# Mutating a nanobody against a DUF2187 domain-containing protein

The target is a DUF2187 domain-containing protein from Paenibacillus.

Target sequence: MYIFKGDVVRTRSGETGEITATWGVARAHAELRQDSDGRAVPIFQTEIVEVIRRGEPAKSKGRRHKA

Starting nanobody, numbered sequentially along its chain: QVQLQESGGGLEQPGGSLRLSCATSGVGFRILFMGWYRQAPGKQRELVATFASDGDAFYADFVEGRFTISRDNAKNTVYLQMNGLRPEDTAVYYCHARLPSLLTGPISNYWGQGTQVTVSS

Modelled complex:
Amino acid sequence: MYIFKGDVVRTRSGETGEITATWGVARAHAELRQDSDGRAVPIFQTEIVEVIRRGEPAKSKGRRHKA
Amino acid sequence: QVQLQESGGGLEQPGGSLRLSCATSGVGFRILFMGWYRQAPGKQRELVATFASDGDAFYADFVEGRFTISRDNAKNTVYLQMNGLRPEDTAVYYCHARLPSLLTGPISNYWGQGTQVTVSS
């Protein structure tokens, strides 16, 4: 299962929210902005059990420089 | 019961240094992420740095080069070495831990009470 920024996901613990970043070796980690309180927390991508909705392609001001 | 205890905040001059510590207690299993967030008045709490159980560290873009996160697994303690402090680093710094959901029910994220860091001339 591939996870991209903007995806809305559900974790094994029942958390839902938007993926705002991915990082780490083999992109093993992500930042989840929790729907419940709007706080962004780090997660392992293996905690994700469902992609509720794919994000739309990001409108960027330029090419990504950090990926 | 998981508890997080922060220490090391204080008042510094621009360019100065502080070292924050966060010890956990009540945890007998793997912590998935442990690290630091900060919140300035009128702003959202934002990730500063976090250390994953797989050994990777992450730093927010605004931190790169000035702060270093480290972990002492034997003590279940994480440190944030803050060098080159700037006035915009002024905030309450919160320790954060993420635990496996199967061990703690639906609550996976734990927060300390915060330690104030103030950088002023």
């Amino acid at each position: 299962m591939y996870i991209f920024k903007g995806d809305v996901v559900r974790t094994r613990s029942g958390e839902t929210g938007e993926i705002t970043a991915t990082w780490g070796v083999a992109r093993a980690h992500a930042e989840l902005r929790q729907d419940s309180d709007g706080r962004a927390v780090p997660i392992f991508q293996t905690e994700i059990v469902e992609v509720i909705r794919r994000g739309e392609p990001a409108k960027s001001k330029g090419r990504r420089h950090k990926a | 019961q998981v508890q997080l205890q922060e220490s090391g905040g204080g008042l510094e001059q621009p360019g100065g240094s502080l070292r924050l510590s966060c010890a956990t207690s009540g945890v007998g299993f793997r912590i998935l992420f442990m690290g630091w967030y900060r919140q300035a008045p009128g702003k959202q709490r934002e990730l500063v740095a976090t250390f994953a159980s797989d050994g990777d560290a992450f730093y927010a873009d605004f931190v790169e080069g000035r702060f270093t996160i480290s972990r002492d697994n034997a003590k279940n303690t994480v440190y944030l070495q803050m060098n080159g402090l700037r006035p915009e680093d002024t905030a309450v710094y919160y320790c954060h831990a993420r635990l496996p959901s199967l061990l703690t029910g639906p609550i996976s994220n734990y927060w300390g009470q915060g330690t104030q860091v103030t950088v002023s001339s």

All structures and binding changes here are computed predictions, and none has been checked by measurement.

## N109S

Where the binder's N109 becomes serine, predicted affinity slips. In CDR3, this asparagine hydrogen-bonds to target E15 and packs against target V41. Serine loses the bond and only grazes V41, probably because it is too short. The salt bridge from binder R98 to E15 also disappears. The starting sequence remains the working design.

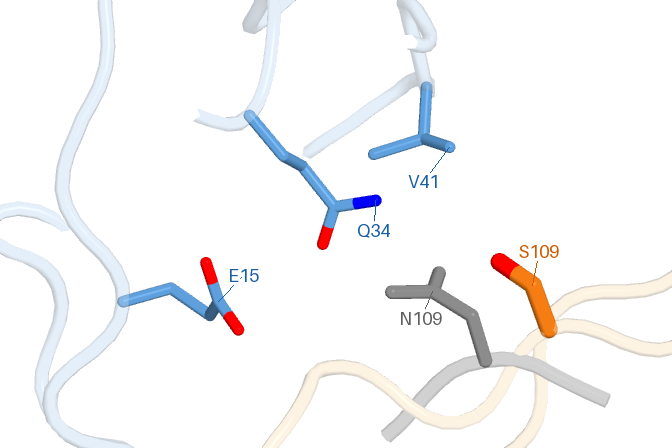
N109S is shown near target E15, Q34 and V41, with the old side chain gray, the new one orange and target residues blue. The close-ups each come from a single predicted structure, whose polar contacts are dashed; only those that persist from model to model count as bonds in the text.

## H96P

Here H96P is examined, and predicted binding is greatly diminished. The CDR3 histidine rests against target P42, whereas the proline variant cannot be placed reliably on the target. Proline removes both the imidazole ring and a backbone NH, so it may disturb the base of the loop as well as the contact. H96 stays.

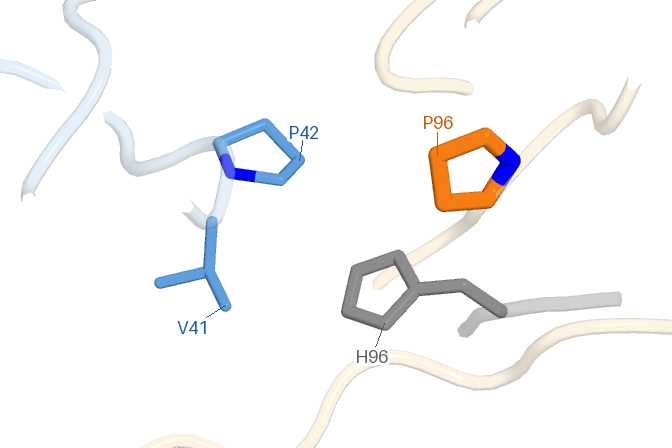
H96P is shown with target V41 and P42.

## D54T

With D54T, the binder is predicted to hold the target about as tightly. The CDR2 aspartate hydrogen-bonds to target H29 and packs against target F44. Threonine does both and adds packing on H29, while binder I107 gains a backbone hydrogen bond to target S13. A small polar side chain seems sufficient here, charged or not. With no clear gain, D54 is retained.

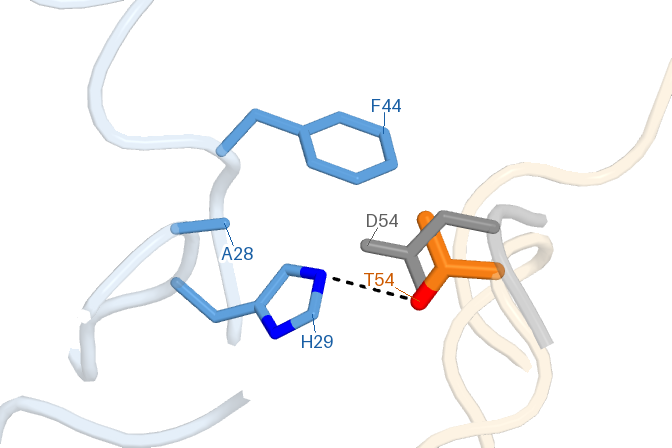
D54T is shown with target A28, H29 and F44.

## A52I

In the A52I variant, predicted recognition of the target is poorer than in the working design. The CDR2 alanine touches target H29. Isoleucine reaches target F44 too, but the binder shifts. Its Y37 gains contact with target P42, while its T50 leaves P42 and its D54 loses both the H29 bond and the F44 contact. The branched side chain probably crowds a snug site, so alanine is kept.

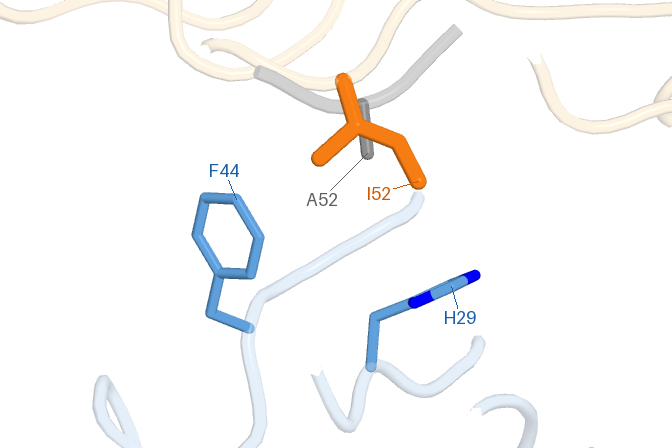
A52I is shown with target H29 and F44.

## N109T

Where N109T is made, the binder's predicted affinity falls sharply. No dependable model of the complex emerges, so new contacts cannot be read. Like serine, threonine offers a short hydroxyl side chain in place of the amide that reaches target E15. The contacts do not explain why it fares worse than serine. N109 stays.

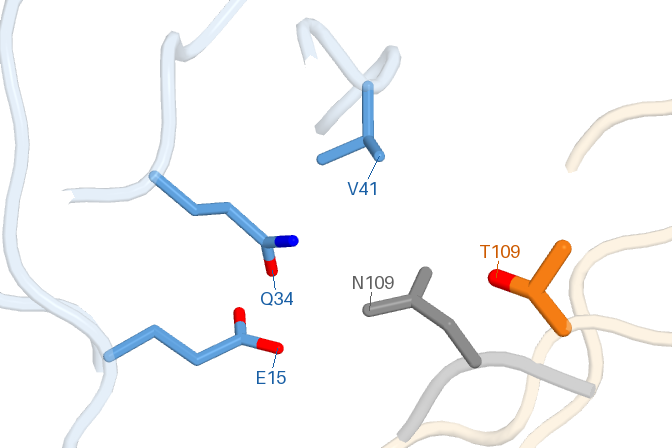
N109T is shown with target E15, Q34 and V41.

## T50S, S53G and N109F

Here T50S, S53G and N109F are examined together. Predicted binding is much diminished, and the binder's placement becomes uncertain. In CDR2, T50 packs against target P42 and S53 just brushes target F44, and both become smaller. Phenylalanine at binder position 109 cannot replace the hydrogen bond to target E15. That loss fits the earlier variants at 109, but the cause is not isolated. The set is dropped.

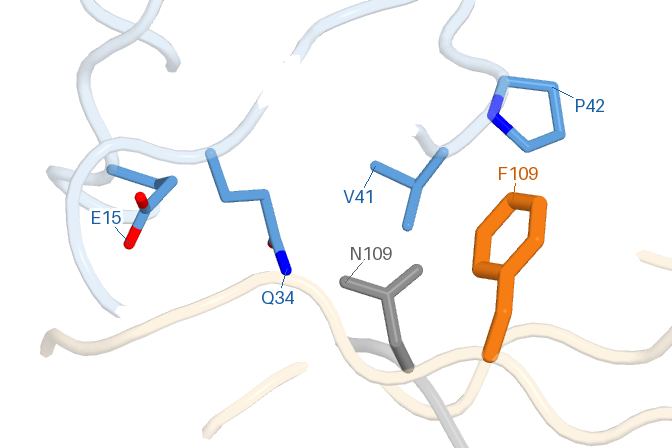
N109F is shown with target E15, Q34, V41 and P42.

## S53Y, D56P and F58G

With S53Y, D56P and F58G, all in CDR2, the binder is expected to bind far less tightly, and its position on the target is unresolved. Glycine removes the ring that lies against target W23. Proline replaces an aspartate touching target H29 and constrains the backbone, while tyrosine adds bulk near target F44. Any of these could be responsible, and none is kept.

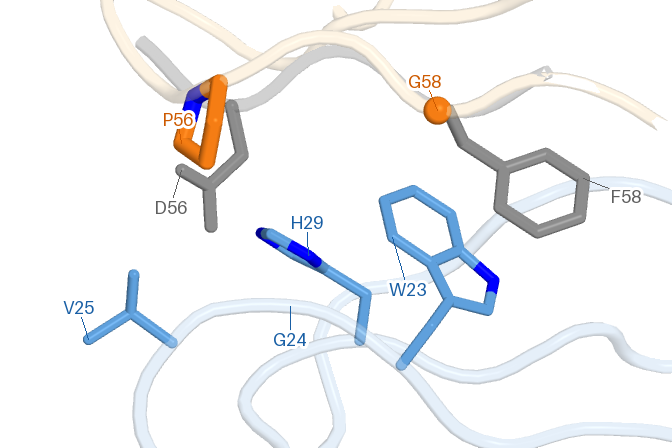
D56P and F58G are shown with target W23, G24, V25 and H29, with the variant laid onto the earlier design's pose.

## R98I

In the R98I variant, predicted recognition is far poorer than in the working design. This CDR3 arginine forms salt bridges with target E15 and E47 and packs against target I43. With isoleucine, no trustworthy bound arrangement is found. A short hydrocarbon side chain cannot pair with the glutamates, which suggests that arginine's charge and reach help anchor the binder. R98 is retained.

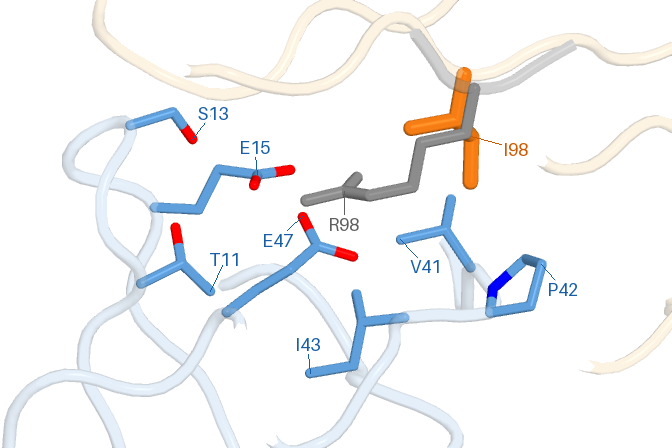
R98I is shown with target S13, E15, I43 and E47 among others, with the variant laid onto the earlier design's pose.

## F58M, S108L and N109I

Where F58M, S108L and N109I are combined, predicted affinity drops steeply and the complex cannot be modelled with confidence. Methionine replaces the binder's ring against target W23, and leucine replaces a CDR3 serine that only skims target S13 and E15. Isoleucine removes the amide that bonds to E15. This is a plausible cause, given the single mutations of N109, but the effects cannot be separated. The working design is unchanged.

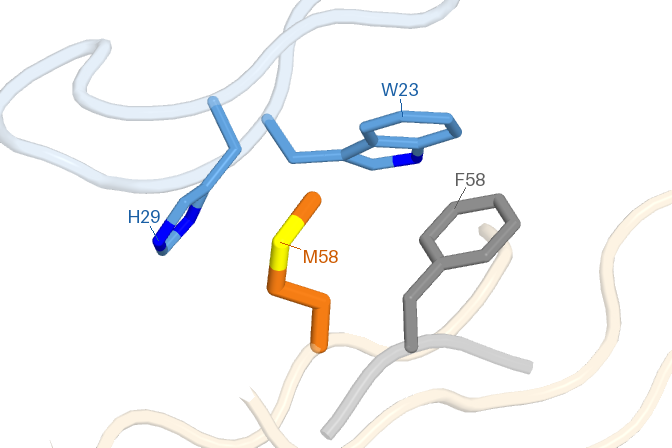
F58M is shown with target W23 and H29.

## S53L, R98Q and S101T

Here S53L, R98Q and S101T are examined. Predicted binding is strongly diminished, with no convincing placement of the binder. Glutamine is long and polar but neutral, so it cannot form salt bridges with target E15 and E47. The outcome agrees with R98I, although the added bulk at binder position 53, near target F44, or at 101, which touches target S13, may contribute. None is carried forward.

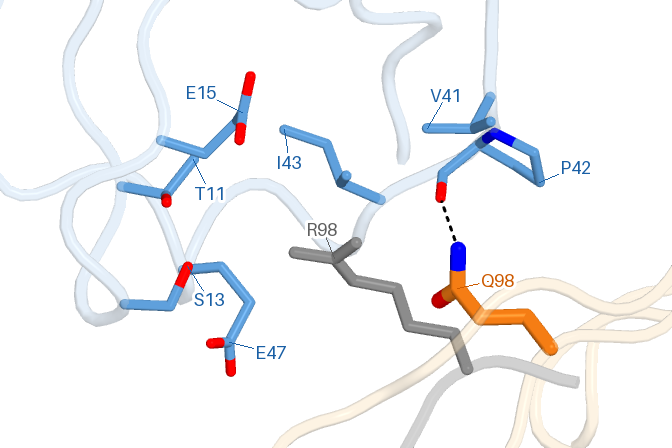
R98Q is shown with target S13, E15, I43 and E47 among others.

## F33Y

With F33Y, the binder is predicted to bind the target more tightly. The CDR1 phenylalanine packs against target H29, P42, I43 and F44. Tyrosine preserves that packing and adds hydrogen bonds to H29 and to the backbone of I43 and F44. Elsewhere, binder N109 gains a bond to target Q34, and binder A52 loses touch with H29. The likely benefit is a hydroxyl that finds polar partners while the ring keeps its place. This variant becomes the working design.

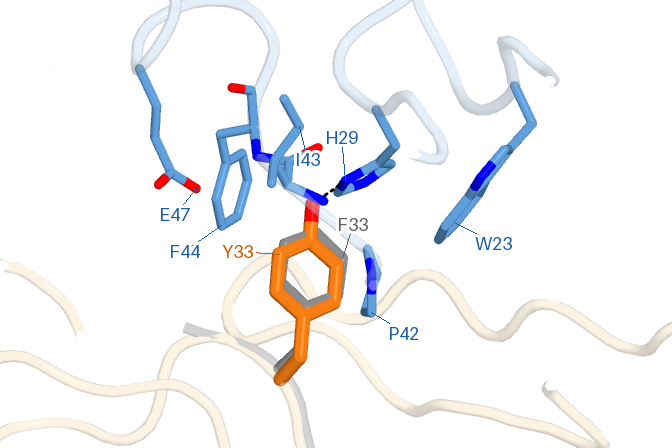
F33Y is shown with target W23, H29, P42, I43, F44 and E47.

## Y33H, S53I and D56T

In the variant carrying Y33H, S53I and D56T, predicted recognition is much poorer than in the working design, and the binding geometry is uncertain. Histidine is aromatic and polar, but may be too short to reproduce tyrosine's bonds to the target backbone. The other mutations put branched side chains near target F44 and H29, so histidine cannot be blamed alone. The set is discarded.

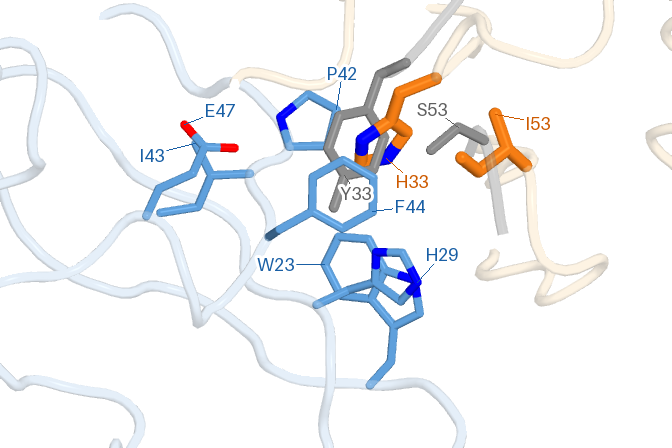
Y33H and S53I are shown with target W23, H29, P42, I43, F44 and E47.

## P100Q

Where P100Q is made, the binder's predicted affinity climbs. Neither proline nor glutamine at this CDR3 position keeps a steady contact with the target, and the bond from binder N109 to target Q34 is lost. The contacts therefore do not explain the gain. Removing proline might let the loop settle more favorably. Q100 joins Y33 in the working design.

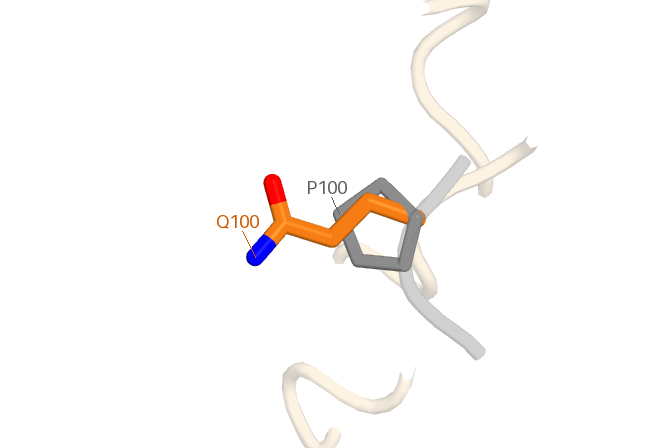
P100Q is shown with no target residue close enough to be drawn.

## S53A

Here S53A is examined, and predicted binding is essentially unaffected. Serine and alanine both make only glancing contact with target F44, so the binder's hydroxyl seems to contribute little. The working design keeps serine.

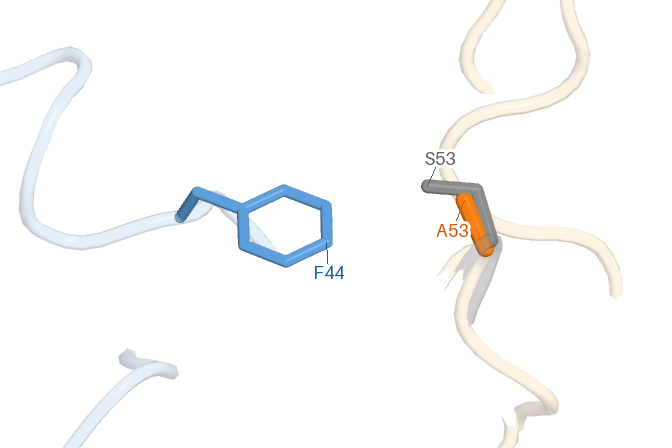
S53A is shown with target F44.

## Y33L

With Y33L, the binder is predicted to bind far less tightly. Leucine still packs against target P42, I43 and F44, but it loses all contact with target H29 and the hydrogen bonds to the target backbone. Binder W111 also comes away from target R39. Hydrophobicity alone seems insufficient at this site, which favors the reach of a ring and the polarity of a hydroxyl. Y33 stays.

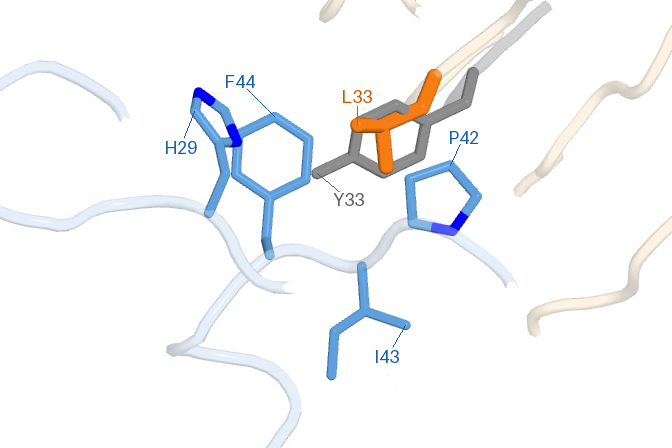
Y33L is shown with target H29, P42, I43 and F44.

## S53A, F58H and S108L

In the variant combining S53A, F58H and S108L, predicted recognition is improved over the working design. Binder A53 now packs against target F44, which serine only brushed. H58 maintains phenylalanine's contact with target W23, and nearby binder D56 gains a hydrogen bond to W23. Position 108 has no steady target contact before or after. A more polar ring may help organize this edge of the interface, but S53A alone made little difference and the other two are untested singly, so the credit goes to the combination. All three enter the working design.

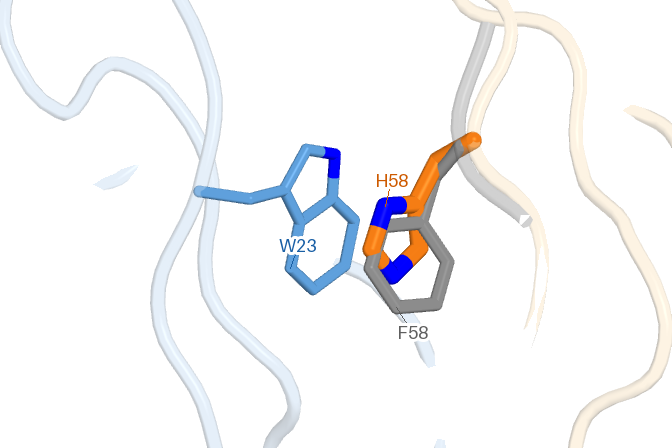
F58H is shown with target W23.

## Y33G, D54Y and R98H

Where Y33G, D54Y and R98H are introduced, predicted affinity plunges and the binder has no well-defined position. Glycine removes the ring and hydroxyl that engage target H29 and P42 through F44. Tyrosine replaces the small aspartate bonded to H29. Histidine, shorter than arginine and usually neutral, is unlikely to bridge target E15 and E47. Individual effects are unknown, and the mutations are not kept.

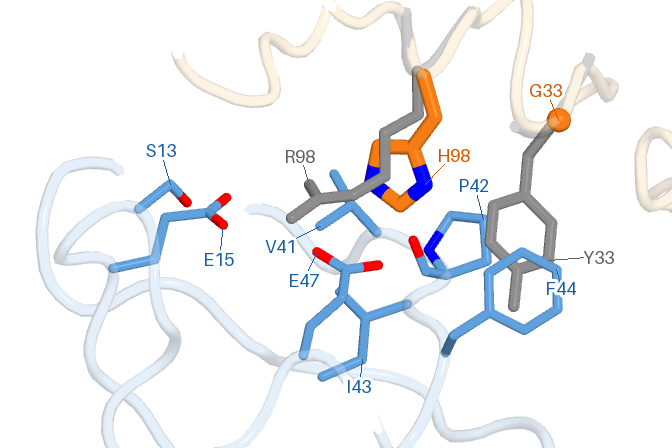
R98H and Y33G are shown with target E15, P42, I43, F44 and E47 among others, with the variant laid onto the earlier design's pose.

## The resulting design

The best design carries F33Y, S53A, F58H, P100Q and S108L. It is predicted to bind far better than the starting nanobody, and its interface is modelled with confidence.

Final sequence: QVQLQESGGGLEQPGGSLRLSCATSGVGFRILYMGWYRQAPGKQRELVATFAADGDAHYADFVEGRFTISRDNAKNTVYLQMNGLRPEDTAVYYCHARLQSLLTGPILNYWGQGTQVTVSS

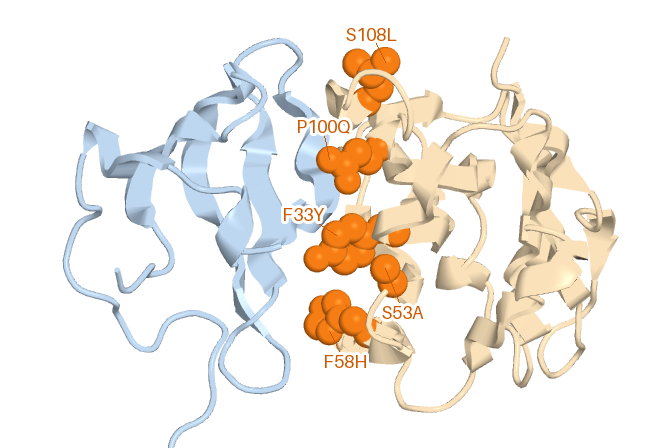
The whole final complex is shown with the target pale blue, the binder pale orange and the side chains that differ from the start as orange spheres.

## What this target wants from a binder

The predictions favor a binder that covers the target strand from A40 to F44, together with neighboring H29. Tyrosine at binder position 33 is central, combining ring packing with hydrogen bonds to H29 and the strand's backbone. Around it, binder L32 touches F44, T50 and H96 rest on P42, and framework Y37 bonds to the backbone of A40.

Facing target E15 and E47, the predictions favor a long, positive side chain, the arginine at binder position 98. Beside it, asparagine at 109 supplies an amide for E15 and packs against target V41. Every variant that replaces either residue is predicted to bind worse.

In CDR2, the models favor small residues at 52 and 53, a small hydrogen-bonding residue at 54, and a ring at 58 against target W23, although the evidence at 53 and 58 comes largely from combined mutations. Glutamine is preferred to proline at 100, without any lasting target contact.

The changes to avoid, according to the predictions, are an aliphatic residue such as leucine at 33, branched bulk at 52, proline at 96, and loss of the charge at 98 or the amide at 109.